Changing a nanobody against a ParE-like toxin

The target is a bacterial ParE-like toxin domain-containing protein.

Target sequence: MAIISLPTKRFWKCYWNLPGKIRTLADNSYKLWKEDPFHPSLKFEEIRPDIWRIKIGYRYRAIAKRYDNSVVWMWIGSHEDYNKLLGRV

Starting nanobody, numbered sequentially along the chain: DVQLQESGGGSVQAGGSLTLSCTASGLTSGRNSFGWYRQAPGKERELIATIGTPVFINYKDSVQGRFIITRDNTGDNTKSTVTLQMNRLKPEDTAVYYCNTYDYKTDRETWGQGTRVTVSS

Structure prediction before any mutation:
């Protein structure tokens, strides 16, 4: 596998639906993630087998599937939609 | 309609550098990602670099550290220029290079016509 991080089309569609200020926060979080994926502020944590999450500000989350040498960003959205996606509401 | 025009191809000695440009026009929303592909003689076209936003950039391993993709953000949302700076070129980089864009609002993909790069020993 030659690509370390590749967002999906679903991720991009979700990303462009975010408010502009949140897109800026997402960009900054991604920059930090690339430099230090386990920086405490990101809360980059496994939530299900091979499914990882980061925090984007207080109210937003992104989800990735993690492989041996790569991460695929699958989704980004509000904390409320994240809870629905995970079946918590 | 979106149109892409590649430029900057040519011949260079191994170890040299070239800069490719992709000028896009007719963009509708600025919700595009761009990619550079290449096709060597007798090979399938392969994706070598993508740029979704200025911070969401990915490279194929064979070009990582040698190639740099950038995208300017102009005040005109209908146009954009994407650049591929190619350093430490190898004969294996010889190919026709294509620019590609994907519009996430309309789900449309557009390709350029290609620009030829030849790297000689």
């Amino acid at each position: 596998m030659a690509i370390i991080s590749l967002p999906t089309k679903r991720f991009w569609k979700c990303y462009w639906n975010l408010p502009g200020k949140i897109r800026t926060l997402a960009d900054n979080s991604y920059k930090l993630w690339k430099e230090d994926p386990f920086h405490p502020s990101l809360k980059f944590e496994e939530i299900r087998p091979d499914i990882w999450r980061i925090k984007i500000g207080y109210r937003y989350r992104a989800i990735a599937k993690r492989y041996d040498n790569s991460v695929v960003w699958m989704w980004i959205g509000s904390h409320e939609d994240y809870n629905k996606l995970l079946g918590r509401v | 309609d979106v149109q892409l025009q590649e430029s900057g191809g040519g011949s260079v000695q191994a170890g040299g550098s070239l800069t490719l440009s992709c000028t896009a026009s007719g963009l509708t929303s600025g919700r595009n990602s761009f990619g550079w592909y290449r096709q060597a003689p007798g090979k399938e076209r392969e994706l070598i670099a993508t740029i979704g936003t200025p911070v969401f950039i990915n490279y194929k391993d064979s070009v990582q550290g040698r190639f740099i993709i950038t995208r300017d953000n102009t005040g005109d949302n209908t146009k954009s220029t994407v650049t591929l700076q190619m350093n430490r070129l190898k004969p294996e980089d010889t190919a026709v290079y294509y620019c590609n864009t994907y519009d996430y609002k309309t789900d449309r993909e557009t390709w350029g016509q290609g620009t030829r790069v030849t790297v000689s020993s």

The structures and binding outcomes described here were all computed rather than measured.

Trial 1 made T53L+F56W+Y59W in the nanobody's CDR2 loop. Thr53 had rested against the target's Trp12 and Tyr15, and Phe56 against its Pro7, Phe11, Trp12, Asp27 and Tyr30; Tyr59 had no consistent partner. Predicted affinity fell, and the starting design remained the incumbent, the best so far. The variant could not be placed reliably on the target, perhaps because the larger side chains crowded the interface.

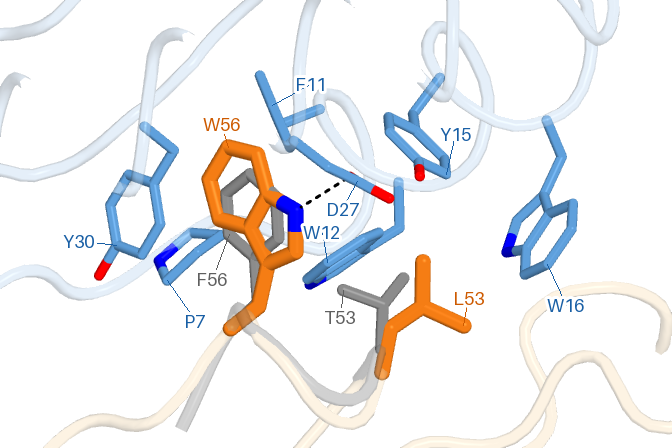
F56W and T53L near target Trp12, Tyr15 and Tyr30, with old side chains gray, new ones orange and target residues blue. Here and below, any dashes link polar atoms that lie close in one sampled model; some don't hold up in repeat predictions, and the text doesn't count them.

Trial 2 combined G30Y in CDR1, where glycine only grazed the target's Trp16, with F56L at the contact with Trp12 and Tyr30. It came out far behind in the prediction. No dependable complex emerged, and the cost of replacing a flexible glycine could not be separated from that of losing a ring.

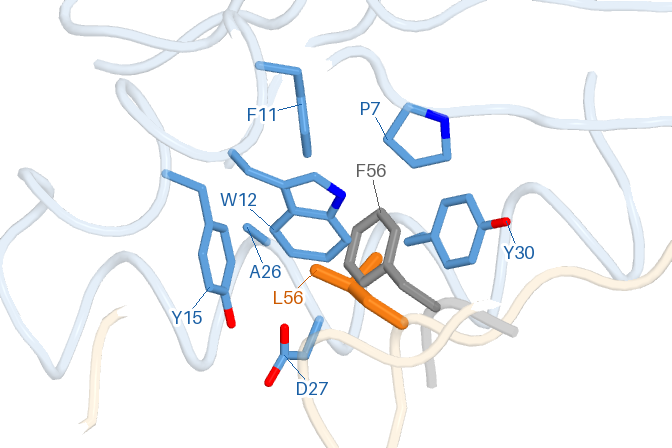
F56L near target Pro7, Trp12 and Tyr30.

Trial 3 tried F56I alone, replacing the same ring. Predicted affinity rose sharply, making this the incumbent. Ile56 touched just the target's Trp12 and Tyr30, and the nanobody's Asn58 lost its hydrogen bond to the backbone of target Ser5. These contacts did not explain the gain, though a compact, branched side chain may have seated better in this version of the loop.

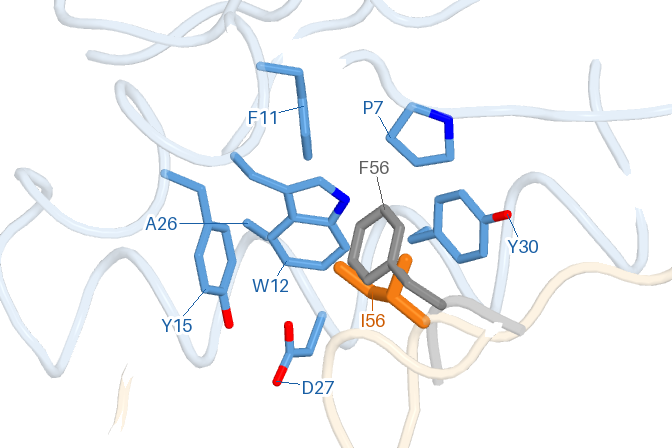
F56I beside target Trp12 and Tyr30.

Trial 4 made G52F+I56F+N58I in CDR2. Gly52 had only brushed the target's Trp12 and Trp16, Ile56 lay against Trp12 and Tyr30, and Asn58 was now hydrogen-bonded to Ser5 and Tyr30. The combination was predicted to strengthen binding and became the incumbent. Phe52 met the target's Pro7 and Trp12, the restored Phe56 reached Pro7, Trp12, Tyr30 and Trp73, and Ile58 touched Pro7. The nanobody's Arg31 also gained hydrogen bonds to target Asn17 and the Trp16 backbone. Covering more nonpolar surface plausibly outweighed Asn58's lost bonds, although no single change could be credited.

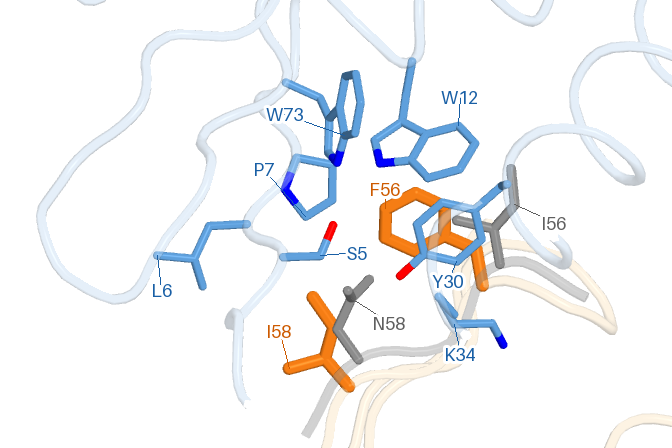
I56F and N58I among target Ser5, Pro7, Trp12, Tyr30 and Trp73.

Trial 5 paired R31F in CDR1 with V55N in CDR2. Arg31 had leaned on the target's Trp16 while making those new hydrogen bonds, and Val55 had lain against Asp27 and Lys31. Predicted affinity dropped steeply. Phe31 still touched Trp16 but could not replace the bonds, Asn55 only skimmed the target, and both Phe52 and Ile58 lost target Pro7. Either change may have unsettled the packing.

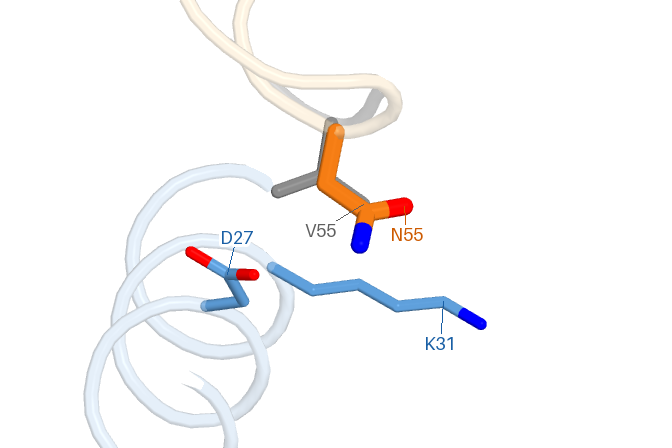
V55N beside target Asp27 and Lys31.

Trial 6 introduced D107G in CDR3, where aspartate formed a salt bridge with the target's Lys13. This was predicted to weaken binding greatly. Gly107 made no lasting contact, and the nanobody's Tyr104 also lost Lys13. The charge pair probably helped hold that lysine against the tyrosine, though glycine may also have loosened the loop.

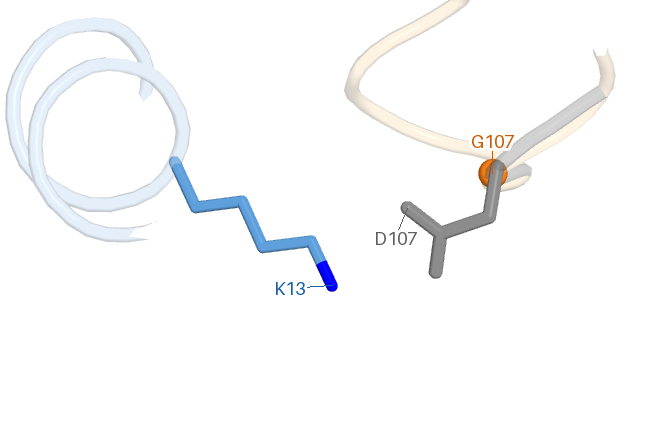
D107G opposite target Lys13.

Trial 7 made F52R+D107I, replacing the ring against target Pro7 and Trp12 and the partner of target Lys13. The variant finished well behind in the prediction, with no reliable placement. It put a charge at a nonpolar site and removed one from a salt bridge, and either could have been costly.

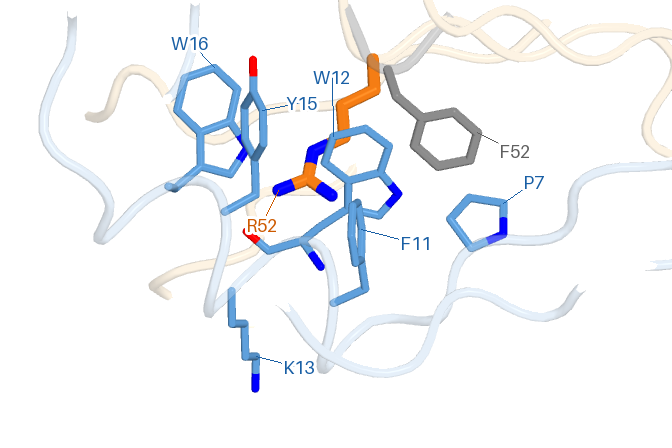
F52R near target Pro7 and Trp12, with the variant laid onto the earlier design's pose.

Trial 8 tested Y104V in CDR3. The tyrosine had lain along a target helix, touching Lys9, Trp12, Lys13 and Trp16. Predicted affinity fell a long way, and the modelled complex became uncertain. A broad ring can contact both tryptophans and the hydrocarbon stems of lysines, whereas valine was probably too small to span them.

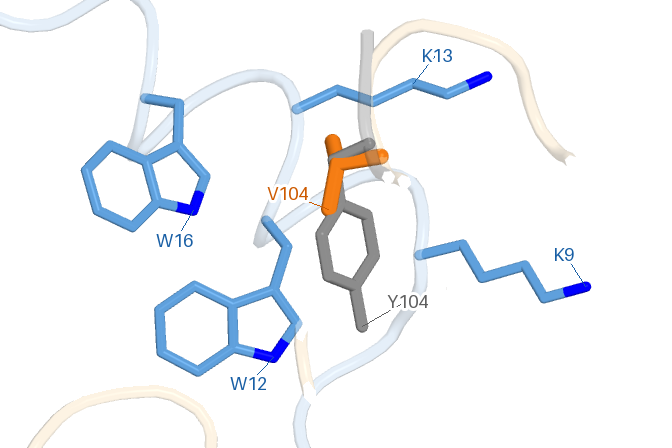
Y104V near target Lys9, Trp12, Lys13 and Trp16.

Trial 9 combined T53Y+F56Y+D107N. Thr53 had touched the target's Trp12 and Tyr15, Phe56 its Pro7, Trp12, Tyr30 and Trp73, and Asp107 its Lys13. The set was predicted to weaken binding substantially, and gave no trustworthy arrangement. Neutral asparagine cannot form a salt bridge, but added bulk at 53 or a buried hydroxyl at 56 could also have contributed.

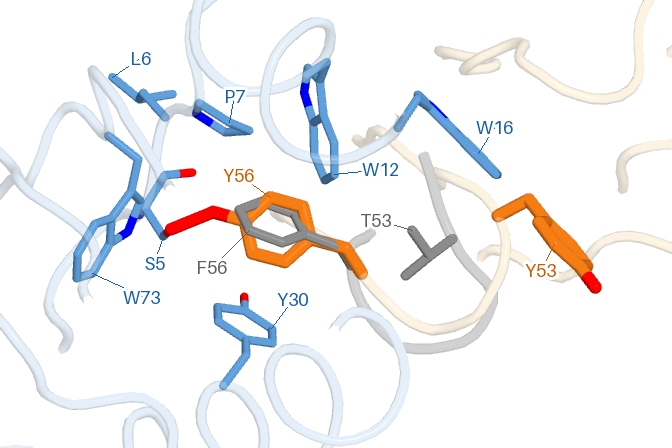
F56Y and T53Y near target Pro7, Trp12, Tyr30 and Trp73.

Trial 10 made F52L+Y104H, exchanging the rings that faced target Pro7 and the Lys9-to-Trp16 helix, both of which touched Trp12. It came out far behind in the prediction, without a clear binding position. Leucine has no flat face and histidine is smaller and more polar than tyrosine, so both may have covered Trp12 less well.

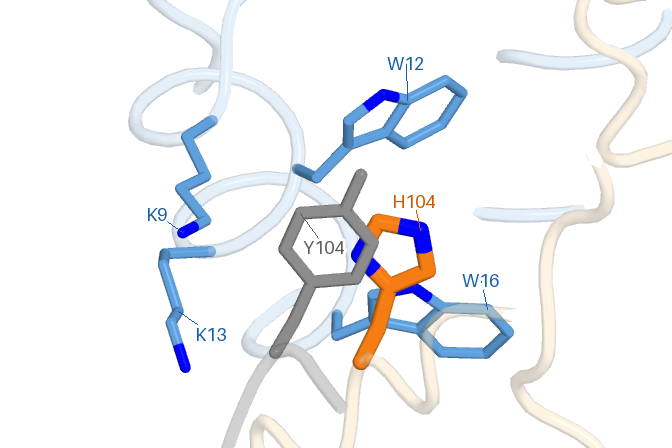
Y104H near target Lys9, Trp12, Lys13 and Trp16.

Trial 11 joined F52L, at the contact with target Pro7 and Trp12, to Y102R in CDR3, where tyrosine rested on target Lys9. Predicted affinity fell heavily, and the contacts could not be modelled reliably. Arginine beside a lysine might be repelled, but the missing ring at 52 was an equally plausible cause.

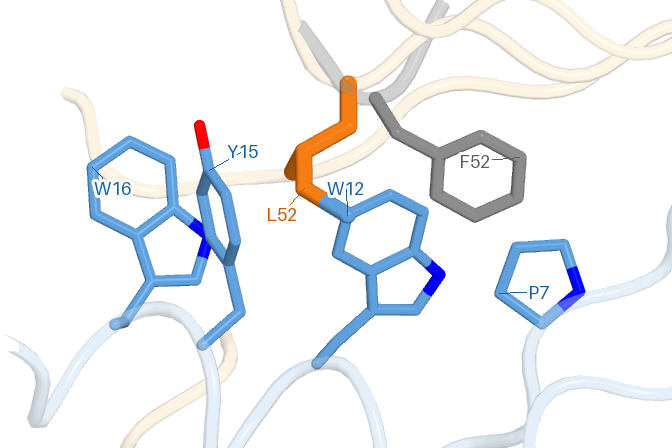
F52L near target Pro7 and Trp12.

Trial 12 returned to the tyrosine on the target's helix with Y104I. Binding was predicted to weaken markedly, and no convincing complex formed. Isoleucine is larger than valine and strongly nonpolar, so the result suggested that hydrophobicity alone could not replace the ring's shape and reach.

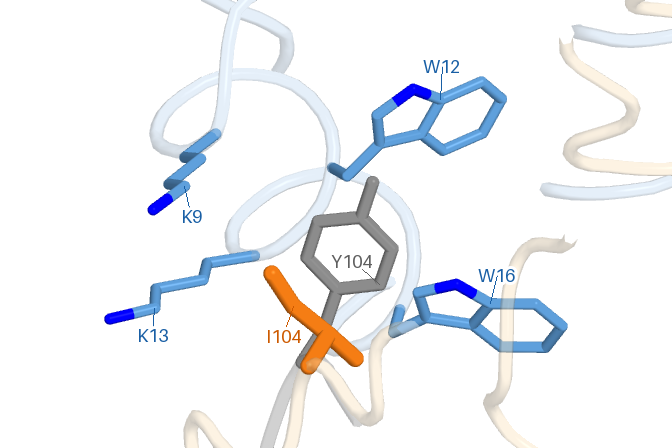
Y104I near target Lys9, Trp12, Lys13 and Trp16.

Trial 13 made Y104E, putting an acid where tyrosine had touched the target's Lys9, Lys13, Trp12 and Trp16. Predicted affinity again fell sharply, leaving the placement unresolved. Any attraction to the lysines apparently failed to make up for the lost aromatic surface.

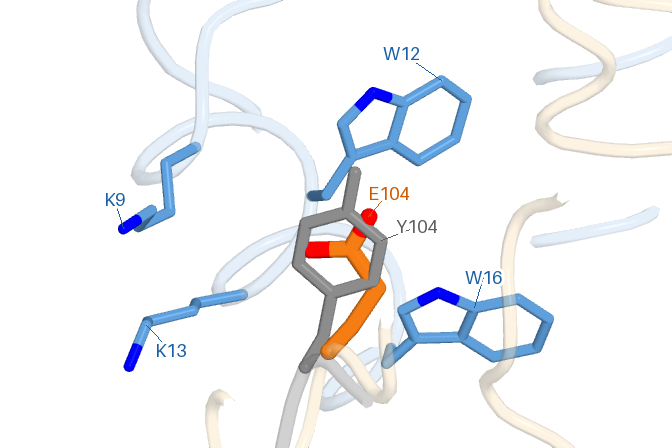
Y104E near target Lys9, Trp12, Lys13 and Trp16.

Trial 14 tested F52K alone, at the ring touching target Pro7 and Trp12. The prediction put it far behind the incumbent. Lys52 kept only Trp12; Ile58 also lost target Pro7, and Tyr104 lost target Lys9 and Lys13. The ring therefore seemed to support packing across both loops in a way that a flexible, charged chain could not.

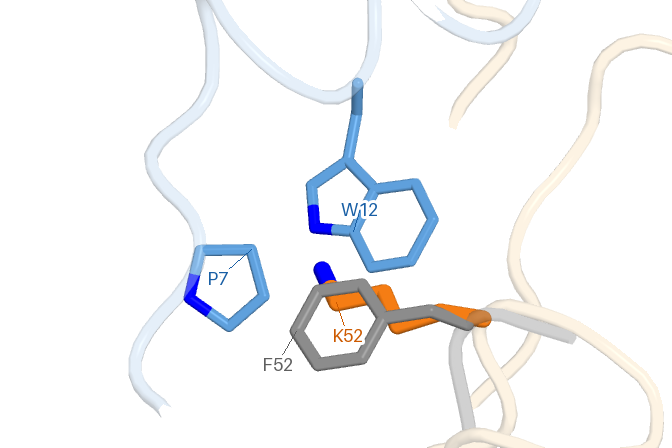
F52K beside target Pro7 and Trp12.

Trial 15 combined F52L+Y104V, again replacing both of these rings on target Trp12. It was predicted to weaken binding greatly and yielded no dependable structure. Y104V had already caused a large predicted loss alone, so this revealed little about Leu52.

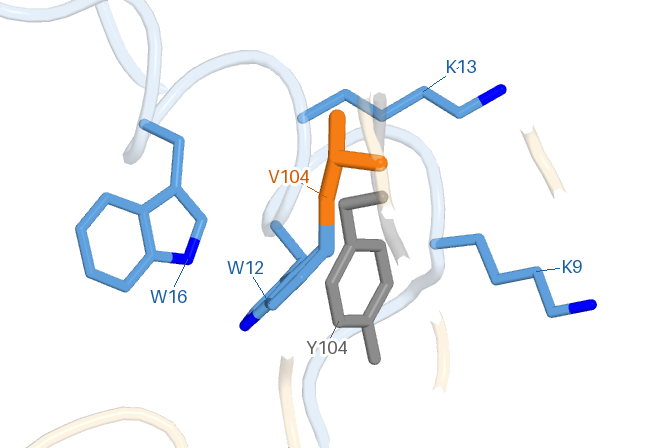
Y104V near target Lys9, Trp12, Lys13 and Trp16.

Trial 16 made F52Y+T53I in CDR2. Phe52 had touched the target's Pro7 and Trp12, and Thr53 its Trp12 and Tyr15. The pair came out ahead in the prediction and became the incumbent. Tyr52 preserved the ring's contacts, Ile53 added target Trp16 to threonine's partners, and Ile58 gained target Leu6. Isoleucine keeps threonine's branching near the backbone while offering more nonpolar surface, which may have suited this aromatic patch, but neither change was tested alone.

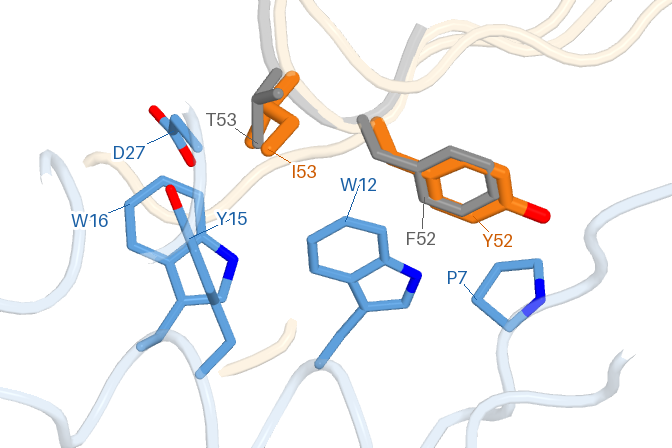
T53I and F52Y against target Pro7, Trp12, Tyr15 and Trp16.

Trial 17 made Y52M+I53L+V55F. Tyr52 and Ile53 held the contacts just described, while Val55 touched the target's Asp27 and Lys31 and hydrogen-bonded through its backbone to Lys34. Predicted affinity fell steeply. Met52 lost target Pro7, Leu53 lost Tyr15, and Phe55 added Tyr30 but lacked the Lys34 bond. The nanobody's Arg31 lost target Asn17 and sat near the like-charged Arg23, while Phe56 lost Trp73 and Tyr104 lost Lys13. All the replacements were nonpolar, so their shapes probably shifted the fit.

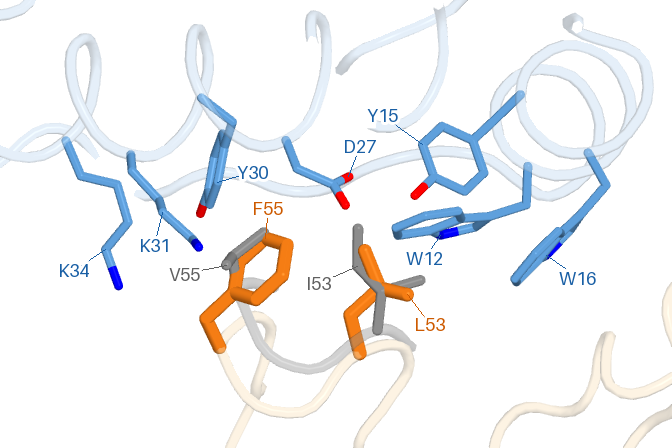
V55F and I53L near target Trp12, Tyr15, Asp27, Tyr30 and Lys31.

Trial 18 combined Y52N+F56W+Y104L. All three original rings touched the target's Trp12, with Tyr52 also on Pro7, Phe56 on Ser5, Pro7, Tyr30 and Trp73, and Tyr104 along the helix. The variant ended far behind in the prediction and could not be positioned with confidence. Losing the rings at 52 and 104 was a likely cause, leaving the effect of Trp56 unclear.

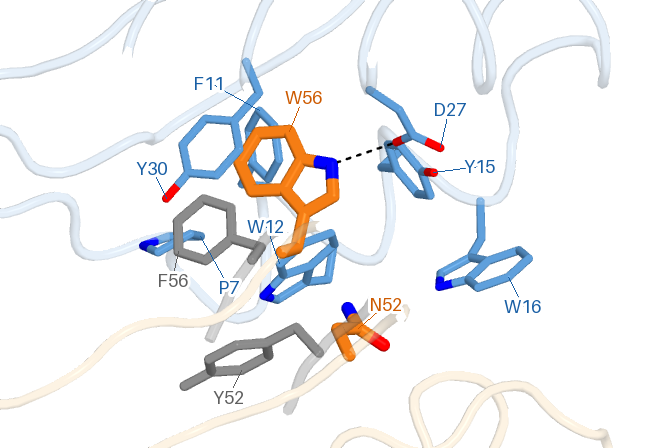
F56W and Y52N near target Pro7, Trp12 and Tyr30.

The best design overall came from trial 16 and differed from the start by G52Y+T53I+N58I, with position 56 back at phenylalanine. Its interface was modelled with confidence, and it was predicted to bind far more strongly than the starting nanobody.

Final sequence: DVQLQESGGGSVQAGGSLTLSCTASGLTSGRNSFGWYRQAPGKERELIATIYIPVFIIYKDSVQGRFIITRDNTGDNTKSTVTLQMNRLKPEDTAVYYCNTYDYKTDRETWGQGTRVTVSS

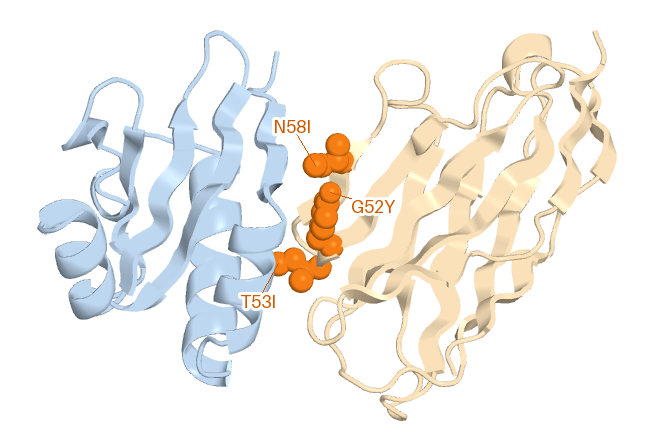
The whole final complex, with the target pale blue, the nanobody pale orange and side chains that differ from the start as orange spheres.

The predictions favored a binder that surrounded the target's Trp12 with closely fitted aromatic and nonpolar side chains. The clearest preferences were for tyrosine at nanobody position 104, along the target's Lys9-to-Trp16 helix, aspartate at 107, paired with target Lys13, and phenylalanine or tyrosine at 52, against target Pro7 and Trp12. Isoleucines at 53 and 58 extended the packing to target Trp16 and Leu6, though they were only introduced in combinations. Position 56 seemed to depend on its neighbours: isoleucine led in the starting loop, while phenylalanine featured in the best design. Arg31, Val55 and Tyr102 of the nanobody supplied further contacts and looked worth keeping, on less direct evidence.

The predictions argued against small aliphatic or acidic side chains at 104, positive charge at 52, and loss of the salt bridge at 107. Larger rings at 53, 55 and 56 appeared only in combinations that fell behind, so the models favored matching the shape of this surface over simply adding bulk.